Designing a minibinder against a DUF2690 domain-containing protein

Target, a DUF2690 domain-containing protein: MRPLTRKIVTLGGAAALTATGILGVASPASAATSCYAAGCNGKDPGTTVCQNDARTVATGWTGVELRYSPTCRAVWARKTNQSNGSTVNVHNTDGDYAWTSVPAWSKGWTTMVNDAGITAQAMETMDGGGVATTDWY

Starting minibinder: QKQKKKKVLRRLAKRVNKLRKEVDDPKELKKQAKKIVKEAIKVDPKFEKMAKKVFDQPDESVKNKVLALKGPIIWALQ

Computed backbone of the complex, before any changes:
């Protein structure tokens, strides 16, 4: 069995060594990196202060999450998959868009898009046709 | 007018599903997915920016990019 606090986060991030599908390598010493609103566009929340205060503000029927950082006023999509793989995306009313694949039995998240003064939604598209959206936040 | 655009977009989403199921060759898959994108742009020119974000994503397979194309299509159907 695994402790959730230390090993799972690190291993999940380390498992992303290969691709854009896993972006969550935490870098505490370089976490002085900050951004705000549209300045967060395209940045990995795991390498910014935005991850530190993030919360799930909406969830789709598949469990896809819309994550929001009040400090950064930015959002991203996150999903932990069981036996099926998928893709997730996050998009806002300005047309900013970020996506990633999430393999089966994996956790994945997108880079951020702005959520200051506008709204955003997360979406999951599953192999085989299933689609879920969150409410807009 | 809006209903006609949604009818085309629903048809394109079905074509994405069929394309993923029936075409294994990455070059042919990408070629046919680009045709779907061209049709979507005719319906909604903003789709071009979204499609670029999908296809320009580094370190993703063509198969995953095609699955991801459903995102912009479904978004436009909302």

All structures and binding effects described here were predicted by a model, and experiments might show something different.

1. The starting design served as the first reference. E60S replaced a binder loop glutamate that lay against target Trp99 and Ser101 and hydrogen-bonded to Ser101, including its backbone. The design ranked much lower. Serine kept the Trp99 contact but lost Ser101, probably because it was too short to reach.

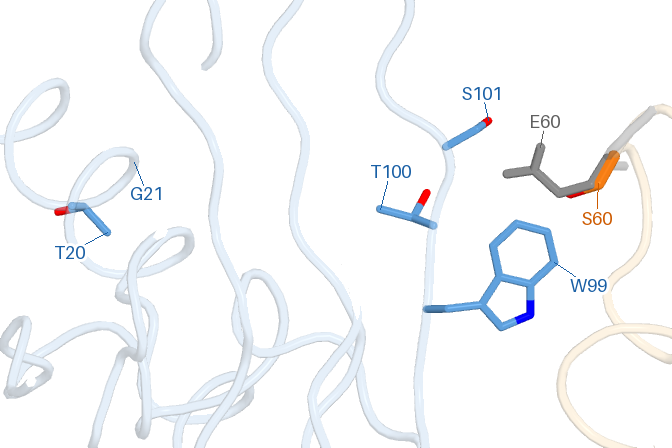
Close-up of E60S with target Trp99, Thr100 and Ser101, showing the old side chain in gray, the new one in orange and target residues in blue. The close-ups each come from a single predicted structure, whose polar contacts are dashed; the description keeps to bonds found in a majority of the models.

2. E60N exchanged the same glutamate, the partner of target Trp99 and Ser101, for a neutral amide. This was predicted to impair binding severely. Asparagine touched Trp99 and hydrogen-bonded to Ser101, but the bond to its backbone was gone. Taken with serine, this suggested that the site needed glutamate's reach, its charge or both.

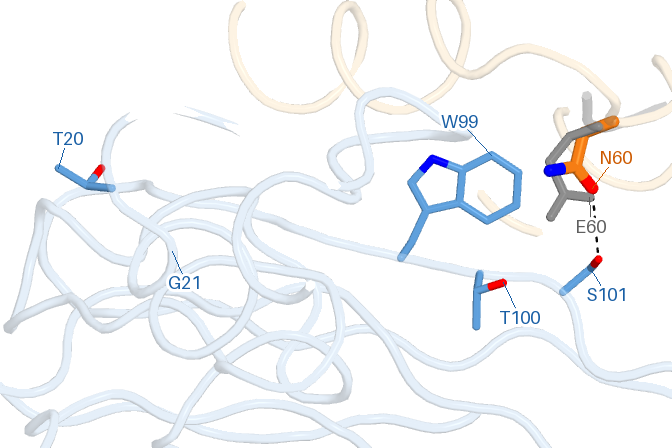
E60N near target Trp99, Thr100 and Ser101.

3. V54M lengthened a residue in the binder's third helix that rested on target Trp99. By the model, the design was less likely to bind. Methionine reached both Tyr97 and Trp99, while binder Arg20 lost its salt bridge to target Asp127. Compact valine may have fitted beside the aromatic rings better than a long, flexible chain.

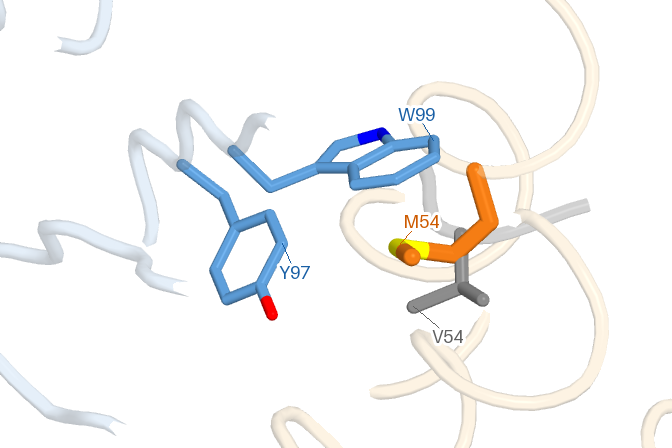
V54M beside target Tyr97 and Trp99.

4. K49I changed a third-helix lysine that had no persistent contact with the target. The design ranked higher and became the reference. Isoleucine made no lasting contact either, but binder Lys53 and Lys70 gained hydrogen bonds to the backbones of target Gly95 and Met126, respectively. The Arg20 salt bridge disappeared here too, so it seemed dispensable. Any benefit was probably indirect, perhaps through the way the helix settled.

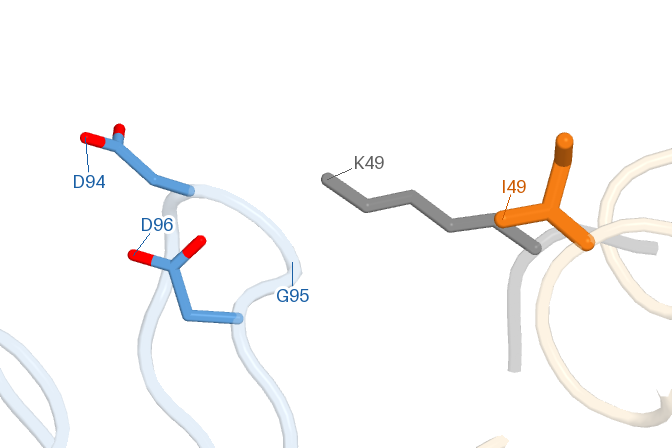
K49I with target Asp94, Gly95 and Asp96.

5. W75I, made with Ile49 now in place, removed a large ring in the binder's fourth helix that touched target His91, Gly95 and Tyr97. Predicted binding was essentially unchanged, and the reference stayed. Isoleucine retained His91 and Tyr97 but not Gly95. The Arg20 salt bridge returned, while the bonds gained in design 4 were lost. A smaller hydrophobic group apparently covered enough of this patch.

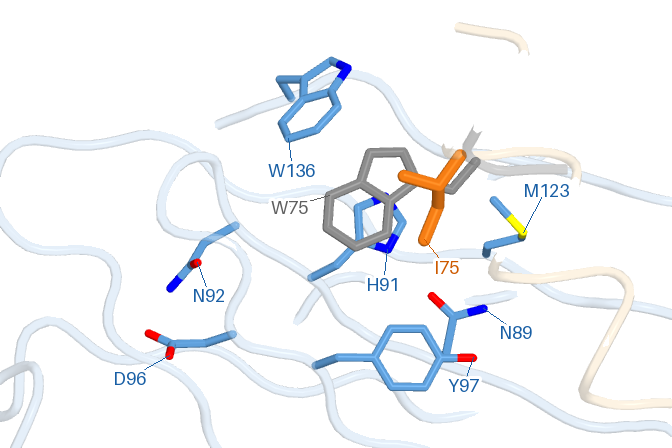
W75I among target Asn89, His91, Tyr97, Met123 and Trp136.

6. Q57W replaced a binder loop glutamine that lay along target Trp99 and hydrogen-bonded to its backbone. The model judged this design far less likely to bind. Tryptophan preserved both interactions and added contact with Ala98, so the contacts did not explain the drop. The bulky ring may have been awkward for the loop to accommodate.

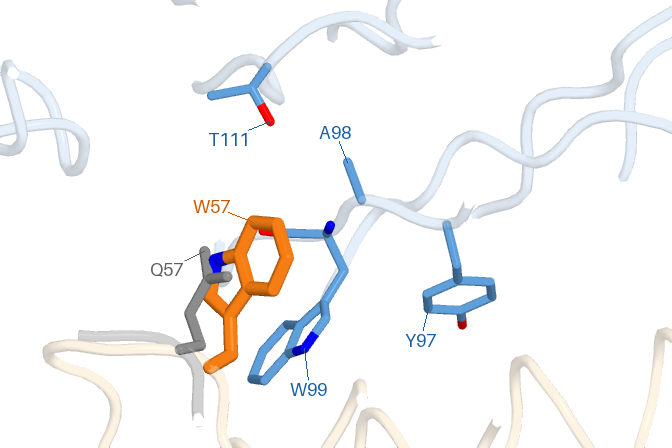
Q57W near target Tyr97, Ala98 and Trp99.

7. K70R altered a fourth-helix lysine that leaned on target Thr125 and hydrogen-bonded to the Met126 backbone. The design ranked about level with the reference and was not kept. Arginine maintained those interactions and added hydrogen bonds to Thr125. Such bonds compete with water, which may be why they brought no net gain.

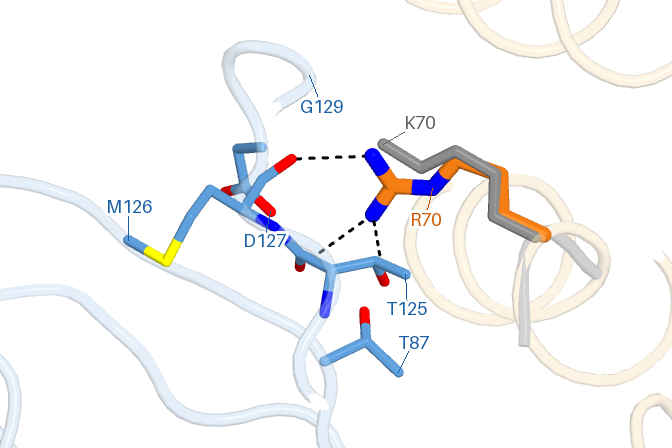
K70R with target Thr125, Met126, Asp127 and Gly129.

8. I74H put an imidazole ring in place of a fourth-helix isoleucine that touched target Met123 and Val131. The mutation was predicted to improve binding, and K49I + I74H became the reference. Histidine had the same partners, so no new contact accounted for the gain. Its flat, partly polar ring may have covered these hydrophobic side chains while tolerating nearby water.

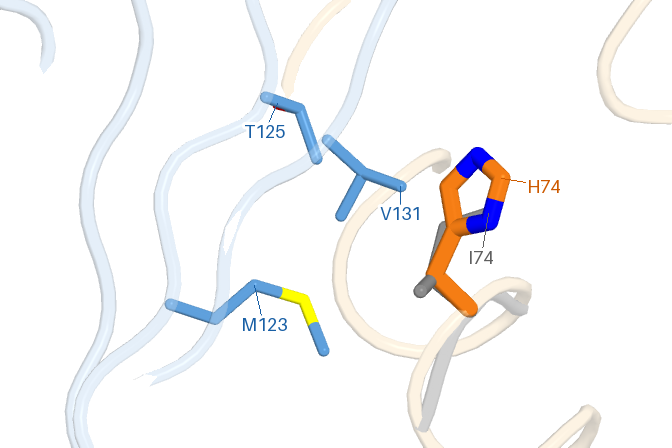
I74H beside target Met123, Thr125 and Val131.

9. K70V shortened the binder lysine that met target Thr125 and the Met126 backbone. This design ranked lower than the new reference. Valine still touched Thr125, but its side chain could not form a hydrogen bond. Unlike lysine and arginine, it is nonpolar and branched next to the backbone, and either feature might have suited this helical position poorly.

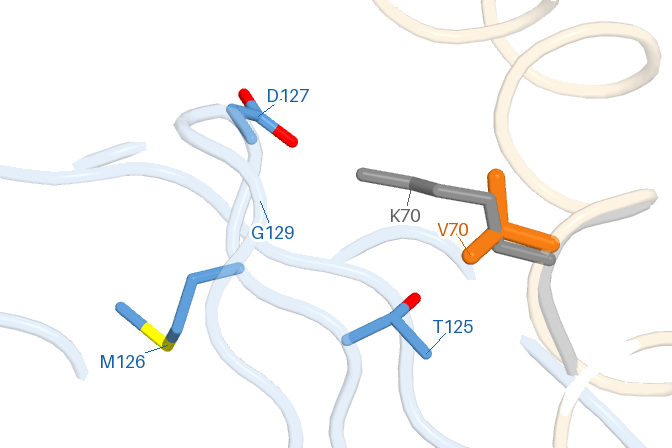
K70V near target Thr125, Met126, Asp127 and Gly129.

10. W75I was tried again, now next to His74, replacing the tryptophan that covered target His91, Gly95 and Tyr97. The design was about as likely to bind as the reference, by the model, and Trp75 stayed. Isoleucine touched His91, Tyr97 and Met123, and binder Lys53 gained contact with Tyr97. Agreement across both backgrounds suggested that the full indole ring was unnecessary.

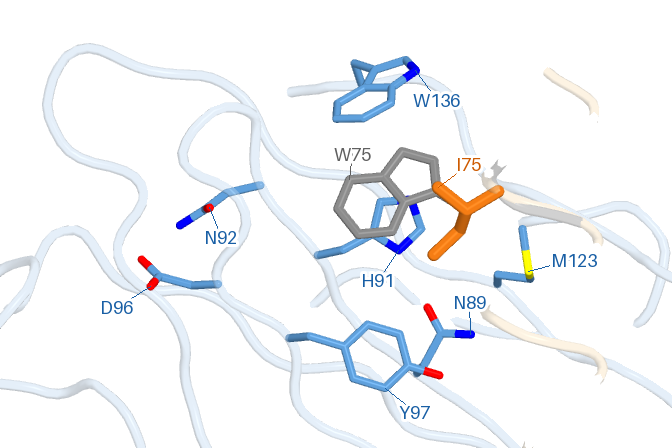
W75I with target His91, Tyr97, Met123 and Trp136.

11. N64S trimmed a fourth-helix asparagine that touched and hydrogen-bonded to target Ser101. The ranking hardly moved, so the reference was retained. Serine only grazed Trp99 and Ser101, while binder Leu67 picked up contact with target Asp127. Asn64 therefore seemed a less important partner for Ser101 than Glu60.

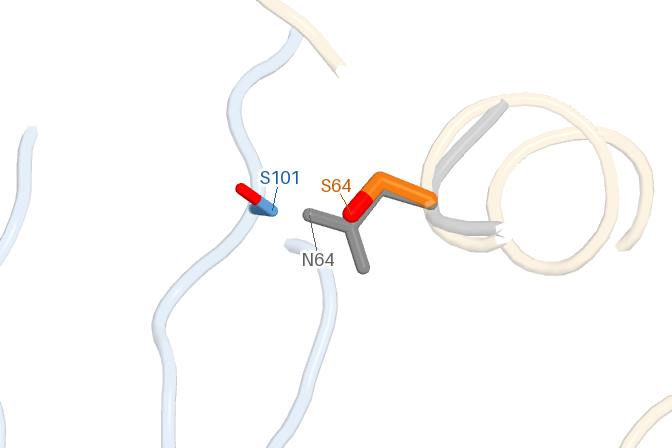
N64S next to target Ser101.

12. Q57D placed a short acidic residue where the binder's glutamine touched target Trp99 and bonded to its backbone. Binding was predicted to be impaired. Aspartate lost the hydrogen bond and made only faint contact with Trp99, although binder Asn17 gained a bond to the target's Gly128 backbone. Since tryptophan had kept the bond at position 57 and still ranked lower, glutamine's size probably mattered along with its bonding ability.

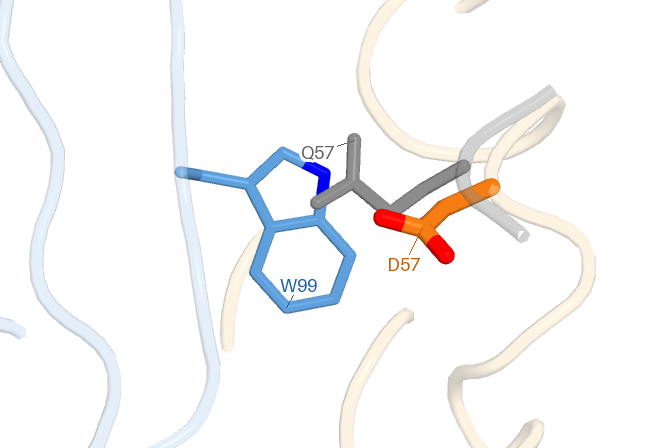
Q57D beside target Trp99.

13. Q78R changed the binder's last residue, which hydrogen-bonded to target Gln121. The resulting design was less likely to bind, according to the model. Arginine found no stable partner on the target. The neutral amide probably matched Gln121 better than a longer, charged side chain did.

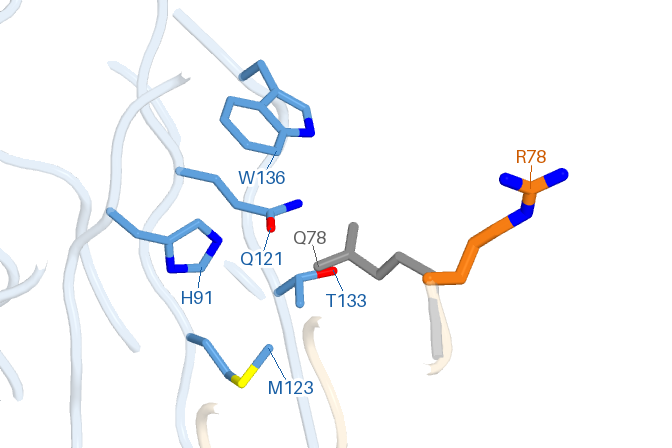
Q78R near target His91, Gln121, Met123, Thr133 and Trp136.

14. K70N substituted a short amide for the binder lysine that contacted target Thr125 and the Met126 backbone. Predicted binding stayed about the same, and Lys70 was kept. Asparagine touched Thr125 without bonding to Met126. Neither that bond nor a positive charge appeared essential, so valine's lower rank more likely reflected its shape or lack of polarity.

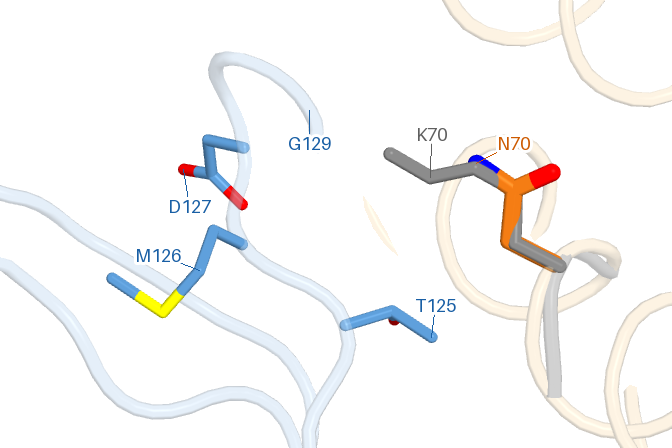
K70N with target Thr125, Met126, Asp127 and Gly129.

15. A68L enlarged a fourth-helix alanine that sat against target Trp99. The design ranked far below the reference. The binder adopted a different pose, with leucine contacting Met123 and Thr133 instead. The original arrangement probably had room for little more than a methyl group here.

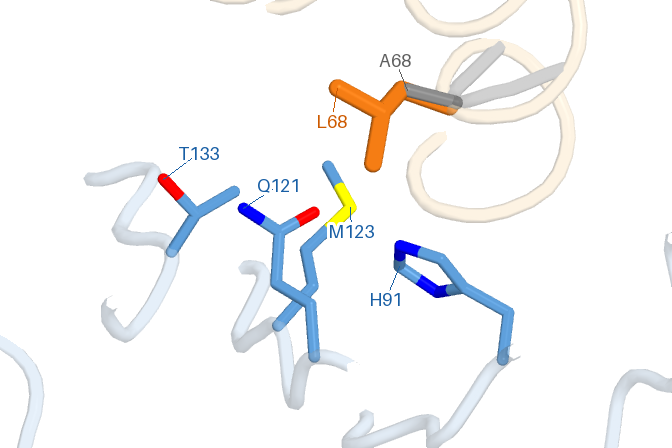
A68L with target His91, Gln121, Met123 and Thr133, with the old binder laid onto the new pose.

16. H74D replaced the binder histidine lying over target Met123 and Val131. The model predicted weaker binding. Aspartate kept both neighbors, but binder Lys70 lost its bond to the Met126 backbone. A carboxylate is costly to shield from water against hydrophobic side chains, which may explain why polarity alone did not reproduce the benefit of histidine.

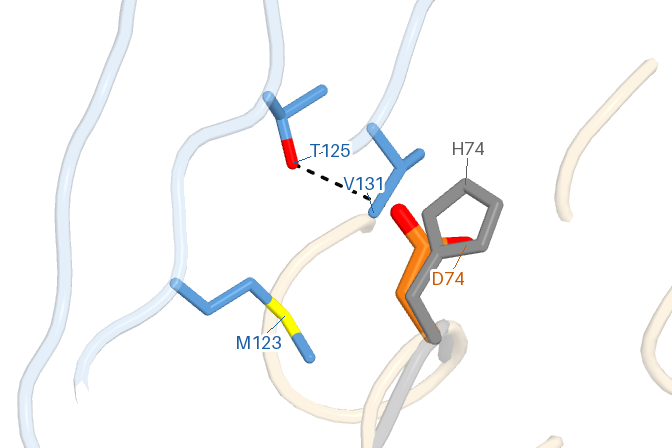
H74D beside target Met123, Thr125 and Val131.

The best design overall was design 8, carrying K49I + I74H. It ranked much higher than the starting design, and its interface was predicted with confidence.

Final minibinder: QKQKKKKVLRRLAKRVNKLRKEVDDPKELKKQAKKIVKEAIKVDPKFEIMAKKVFDQPDESVKNKVLALKGPIHWALQ

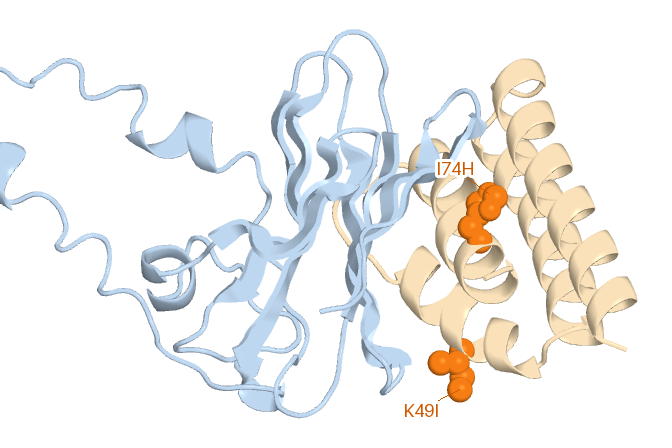
The whole final complex, with the target in pale blue, the binder in pale orange and the side chains that differ from the start as orange spheres.

The predictions favored a binder that fitted closely around the target strand bearing Tyr97, Trp99 and Ser101. Binder Glu60 supplied a long, acidic hydrogen-bonding group for Ser101, and Gln57 a slender, neutral amide for the Trp99 backbone. Against Trp99, compact valine was preferred at binder position 54 and tiny alanine at 68. Across the rest of the sheet, the model favored histidine at binder position 74 over target Met123 and Val131, and glutamine at 78 opposite target Gln121. Isoleucine was preferred to lysine at 49, despite lacking a lasting target contact.

Other binder positions were more permissive: 75 accepted hydrophobic tryptophan or isoleucine, 70 accepted polar lysine, arginine or asparagine, and 64 accepted asparagine or serine. The predictions argued against extra bulk at 54, 57 and 68, shorter neutral residues at 60, aspartate at 57 or 74, valine at 70 and arginine at 78. Additional contacts alone were a poor guide to predicted binding, which seemed to depend more on matching each side chain's size and polarity to its site.